# A minibinder against elongation factor Ts

The target is elongation factor Ts, the nucleotide exchange factor for elongation factor Tu in protein synthesis.

Target sequence: MSVNVDSIKLLRNSTGFGIMECKKALEDADGDIEKAKELLEKLGSLKATKKLSRDTKEGVIESYIHNGSRVGAIVELNCETDFVARTSEFKELAHDIAMQVAAMNPQYINSDDVPDEKDDTEINEDDFLVNQACIKDPSKTVENMISDAVGKMGENIRITRFIRFAIGE

Starting binder, 69 residues: GARRRPMTRRDRRRIFQRILDLRLRQGLSPAEIRRQIVAELAGKFDATELVDVLLDALAAAERELRRRR

Backbone model:
């Protein structure tokens, strides 16, 4: 249960974790330095994953209903802070993406969105929203439009989900 | 970049008929038509007007295909 101070310093120097975390890891590993390193690496990985989940938890739900109300889409566009989410520029971006979805009927956001069981030979690059040429600026893909917005707003921006409805389809 | 121009009634009619021809005579899928029309015409016309004619013409083509069955 007690841990050697020299082992704590050695672990801290090799891993970069704080003294209390190193002490706890050594206690849990019964003084075994290599096992304590494994515990700390797992902790660091879990914290990194949690940070990535927190980076884009703000955003807007935005819609596009085409004239005549027979086609429409709703999108969730996420960013890091409520400050960016409230800007007219961010809301306009989300509206443009909703319009893109309504017009082009993408099947997936990107390749990560494809179910594991889907046959890859039947999926076209045009099925991915991020690969489509933007209707408002066809010199750019949707991915480029998002990347440009990230550069301008200084925050990560992600398209998280969308849904499209069209009467008769 | 060039400036987009308003779609005239003549422009809209031509685009509408082109989409019908692609779908009904040439047999392209709706996805292929969307891609082709955006590649050719986006940036030349107001985006909302282009979307309007695209969706209207595709809907008209689908109604015609149902009628022929």

The site on the target combines a nonpolar helical patch (Met99, Ala103, Met104), the neighboring Tyr64, His66 and Val71, and a loop that includes Ile135, Lys136 and Pro138. All structures and binding changes here come from a model's assessment of each predicted interface, not from measurement.

Each candidate carries substitutions in the incumbent, the best binder so far. Residues belong to the binder unless assigned to the target.

## The third helix and its surroundings

Q: Is leucine in place of Val51 bad news for binding?

A: No, the prediction is neutral, and the starting design remains the incumbent. Valine rests against the target's Ala103 and Ile135. Leucine keeps the first contact and trades the second for the target's Tyr64, His66 and Met99, while Asp52 stops packing against that histidine. The gains and losses may cancel.

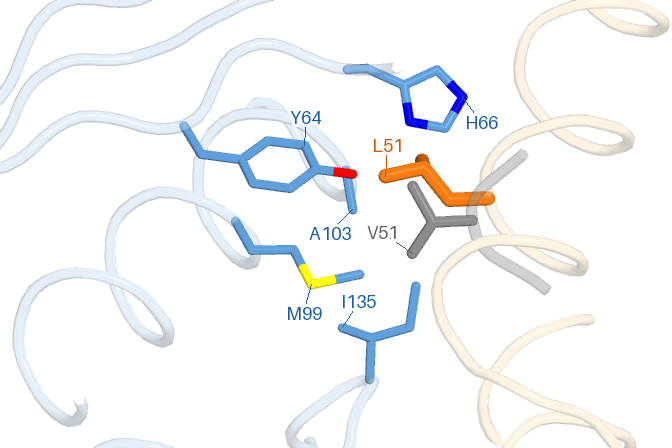
Leucine (orange) in place of Val51 (gray), with the target's Tyr64, His66, Met99, Ala103 and Ile135 in blue. Only one of the repeated predictions is pictured each time, with dashes for its possible hydrogen bonds; only those that persist from model to model count as bonds in the text.

Q: Does isoleucine in place of Thr48 hurt binding?

A: No, it is predicted to help, and this candidate becomes the incumbent. Threonine grazes the target's Tyr64 and Met99, and isoleucine also brushes the target's His66. These light contacts explain little, though a nonpolar side chain plausibly suits this patch better than a hydroxyl does.

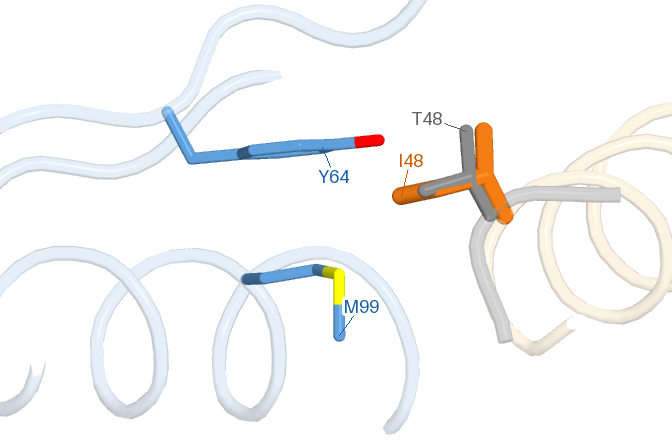
Isoleucine in place of Thr48, beside the target's Tyr64 and Met99.

Q: Could glutamate in place of Ala42, Asp52 and Leu54, with arginine in place of Ile48, boost binding?

A: No, predicted binding falls sharply. The incumbent's Ala42 meets the target's Ile135 and Pro138, and Asp52 hydrogen-bonds to the target's His66. The candidate cannot be placed reliably, so its contacts are unknown. Charge at three nonpolar positions is a plausible cause, but no substitution can be singled out.

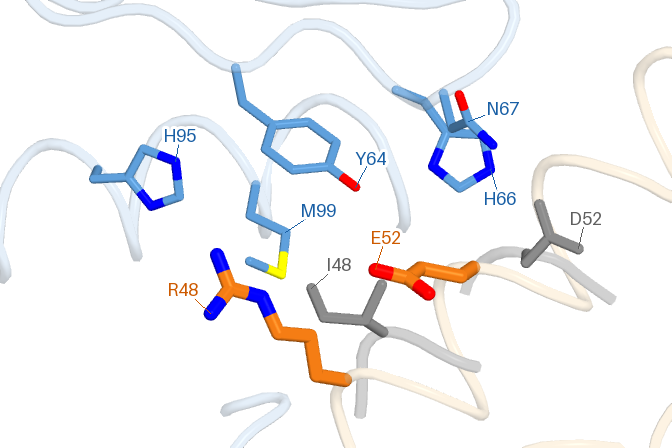
Arginine in place of Ile48 and glutamate in place of Asp52, near the target's Tyr64, His66 and Met99.

## Around the target's Ile135 loop

Q: With isoleucine in place of Val38, glycine in place of Ala42, threonine in place of Ile48 and arginine in place of Glu64, is binding kept, gained or lost?

A: It is expected to be kept, and the incumbent stays. Ile38 meets the target's Met104 and Ile135 as valine does, Thr48 touches lightly, and position 64 has no lasting partner. Gly42 loosens contact with the target's Ile135 and Pro138, and Arg4 releases the target's Lys136. A new backbone hydrogen bond between Gly43 and the target's Ile135 may compensate.

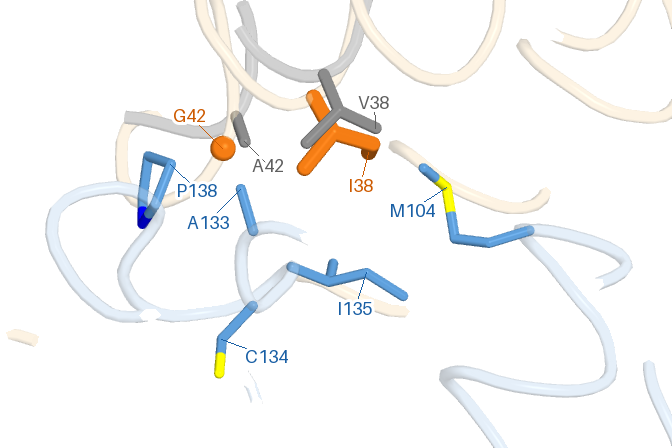
Isoleucine in place of Val38 and glycine in place of Ala42, with the target's Met104, Ile135 and Pro138.

Q: What do proline in place of Arg4, tyrosine in place of Leu28, alanine in place of Gly43 and aspartate in place of Glu49 do to affinity?

A: Computed affinity holds steady, and the candidate is set aside. Pro4 gives up arginine's packing and hydrogen bond with the target's Lys136, suggesting that this link is dispensable. Position 43 still skims the target's Pro138, while positions 28 and 49 make no stable contact before or after.

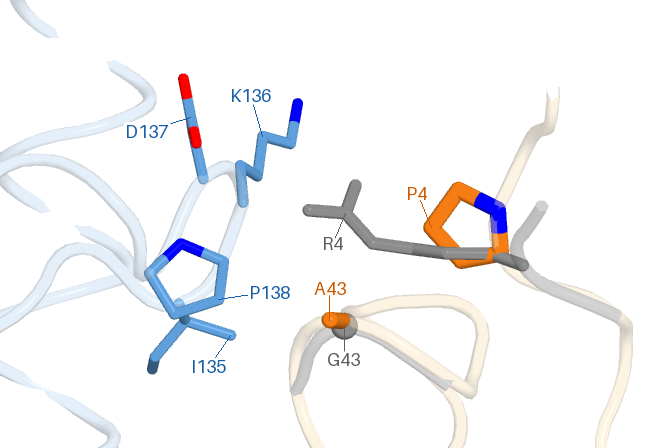
Proline in place of Arg4 and alanine in place of Gly43, near the target's Lys136 and Pro138.

Q: Is alanine in place of Gly43, on its own, bad news for binding?

A: No, modelled binding is about the same, so the incumbent stands. Both residues only skim the target's Pro138, and the added methyl group finds no new partner.

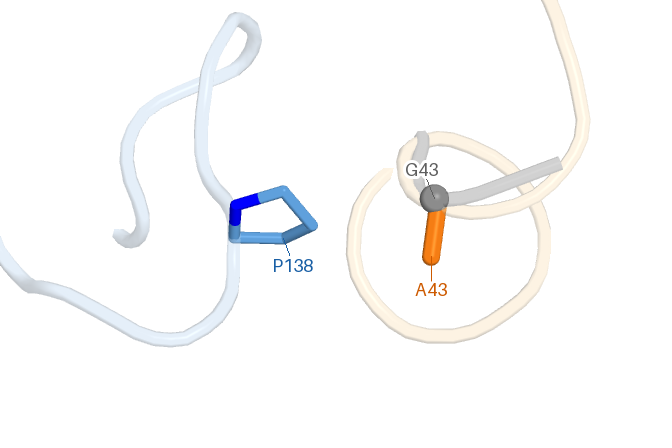
Alanine in place of Gly43, beside the target's Pro138.

## Facing the target's Ala103

Q: Would tyrosine in place of Leu54 hurt binding?

A: Yes, predicted binding suffers badly. Leucine only grazes the target's Ala103, yet tyrosine leaves no trustworthy bound arrangement. The large ring may crowd the interface or disturb the binder's own helix packing.

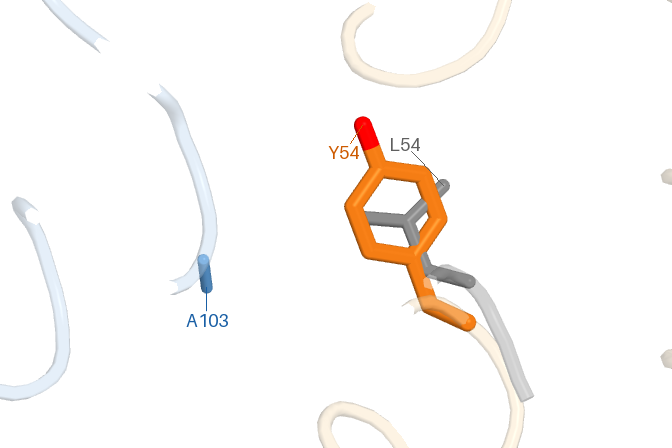
Tyrosine in place of Leu54, near the target's Ala103.

Q: Could valine in place of Leu54 boost binding?

A: No, it is predicted to reduce binding, though less than tyrosine does. The light touch on the target's Ala103 disappears. Since larger and smaller residues both fare worse, leucine, which stays, may be the size that supports the helices.

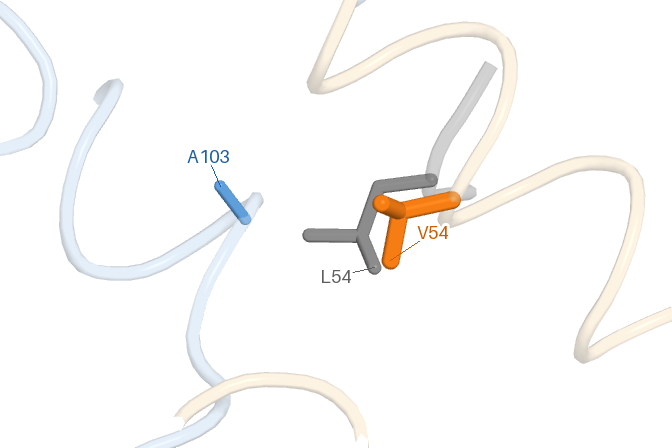
Valine in place of Leu54, near the target's Ala103.

Q: Is tryptophan in place of Val51 likely to hurt the interaction?

A: Yes, the computed loss is large. Valine nestles among the target's His66, Ala103 and Ile135, whereas the tryptophan candidate has no dependable placement. A space that accepts leucine probably cannot hold a double ring.

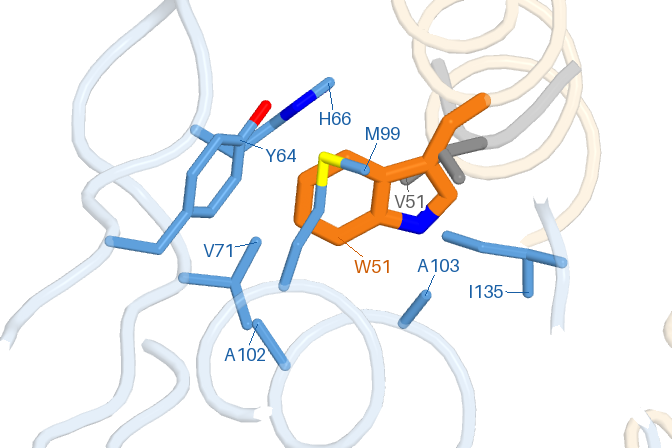
Tryptophan in place of Val51, among the target's Tyr64, His66, Met99, Ala103 and Ile135.

## Across the site, from the target's Pro138 to its His66

Q: With valine in place of Ala42, is binding kept, gained or lost?

A: Much of it is predicted to be lost. Both residues lie against the target's Ile135 and Pro138. Elsewhere, Ile48 settles onto the target's Met99, but Val51 leaves the target's His66 and Arg63 approaches the target's like-charged Arg70. The extra bulk may shift the whole binder.

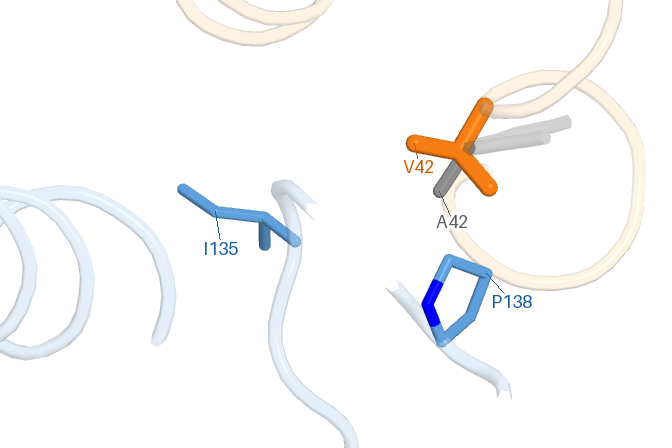
Valine in place of Ala42, with the target's Ile135 and Pro138.

Q: What do methionine in place of Arg4 and Ala47, phenylalanine in place of Ala42 and glutamate in place of Val51 do to affinity?

A: They lower modelled affinity greatly. In the incumbent, all four positions touch the target's Ile135 loop, but the candidate's contacts are too uncertain to read. Bulk at 42 and a buried charge at 51 are reasonable suspects, though neither is isolated here.

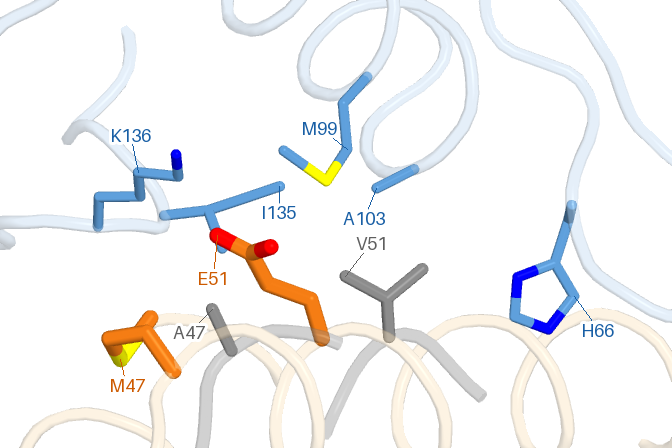
Glutamate in place of Val51 and methionine in place of Ala47, with the target's His66, Ala103, Ile135 and Lys136.

Q: Is proline in place of Arg3, Arg4 and Ile48, with aspartate in place of Glu49, bad news for binding?

A: Yes, predicted binding suffers. Position 4 releases the target's Lys136, and position 48 stops brushing the target's Tyr64 and Met99, although Val51 picks up that methionine. Positions 3 and 49 remain without stable partners. Pro4 and Asp49 are tolerated in an earlier candidate, so suspicion falls on Pro48 or possibly Pro3.

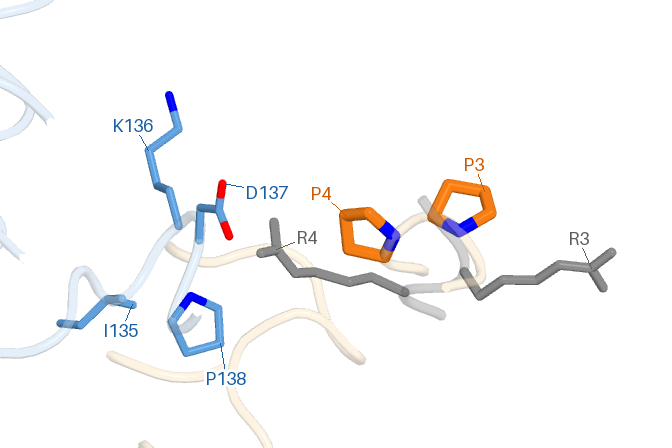
Proline in place of Arg3 and Arg4, near the target's Ile135, Lys136, Asp137 and Pro138.

Q: Do glutamate in place of Arg35 and Asp52, leucine in place of Val38 and glycine in place of Ala42 hurt binding?

A: Yes, computed binding drops steeply, and no credible complex emerges. Arg35 forms a salt bridge with the target's Asp126, which glutamate would be expected to repel. Packing at 38 and 42 and the hydrogen bond to the target's His66 are also at risk, so the cause stays unresolved.

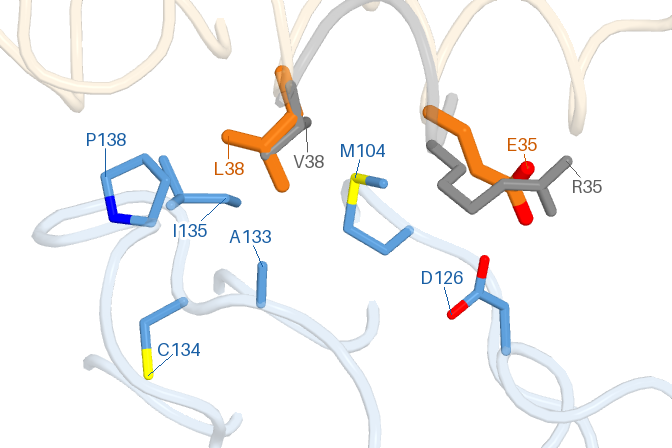
Leucine in place of Val38 and glutamate in place of Arg35, with the target's Met104, Asp126 and Ile135.

Q: Could alanine in place of Asp52 boost binding?

A: No, a large reduction is predicted. Alanine cannot keep the side-chain hydrogen bond to the target's His66, and Val51 slides from that histidine to the target's Tyr64 and Met99. Asp56 bonds to the histidine instead, apparently a poor replacement.

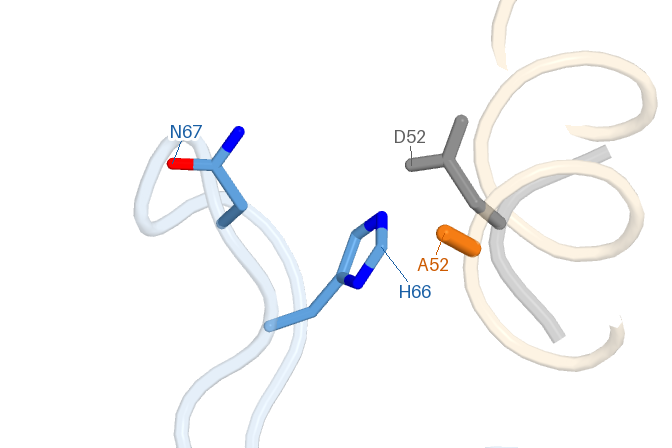
Alanine in place of Asp52, beside the target's His66 and Asn67.

Q: Is tryptophan in place of Ala42 likely to hurt the interaction?

A: Yes, the modelled interaction is far weaker. Tryptophan keeps alanine's contacts with the target's Ile135 and Pro138, but Val38 loses that isoleucine and Arg4 stops packing against the target's Lys136. Arg63 again nears the target's Arg70, suggesting that bulk here displaces the binder.

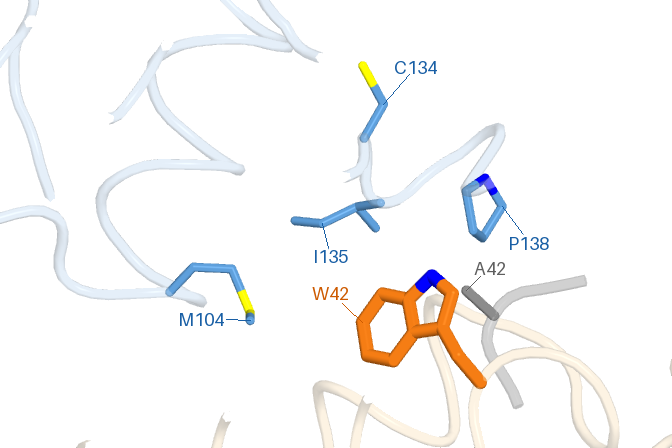
Tryptophan in place of Ala42, with the target's Met104, Ile135 and Pro138.

Q: With proline in place of Arg9, tyrosine in place of Leu41, alanine in place of Gly43 and asparagine in place of Asp56, is binding kept, gained or lost?

A: A gain is predicted, and this candidate becomes the incumbent. Positions 9, 41 and 56 lack stable target contacts before and after, position 43 still skims the target's Pro138, and Ala42 stops packing against the target's Ile135. The contacts do not explain the gain. Ala43 is neutral alone, and the others cannot be credited individually.

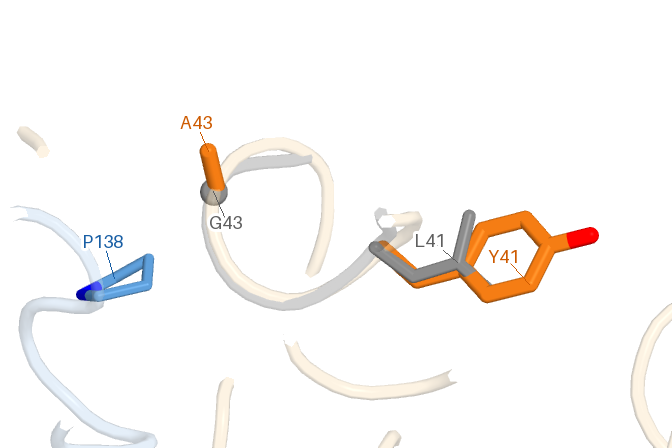
Alanine in place of Gly43 and tyrosine in place of Leu41, with the target's Pro138.

## The whole interface

This last incumbent is the best overall and is predicted to bind far better than the start. It carries Pro9, Tyr41, Ala43, Ile48 and Asn56.

Final sequence: GARRRPMTPRDRRRIFQRILDLRLRQGLSPAEIRRQIVAEYAAKFDAIELVDVLLNALAAAERELRRRR

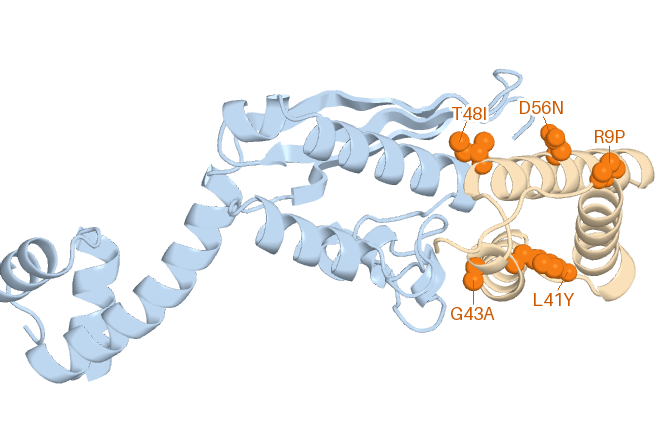
The final complex, with the target pale blue, the binder pale orange and side chains that differ from the start as orange spheres.

The predictions favor a nonpolar face of modest side chains: Val38 against the target's Met104 and Ile135, Val51 among the target's His66, Ala103 and Ile135, and Leu55 against the target's His66 and Val71. Leucine is tolerated at 51 and is the best residue tried at 54. Isoleucine improves on threonine at 48 when changed alone, and position 42 does best kept small.

Among polar contacts, the bond from Asp52 to the target's His66 has the clearest support. Arg35 pairs with the target's Asp126, while Arg34 and Arg66 bond to the target's backbone at Ala103 and Gly168, respectively, though none of these arginines is tested alone.

The predictions disfavor bulk at 42, large aromatic rings at 51 or 54, and removal of Asp52. Less certainly, since the evidence comes from combined substitutions, they also disfavor charge on the nonpolar face and proline at 48.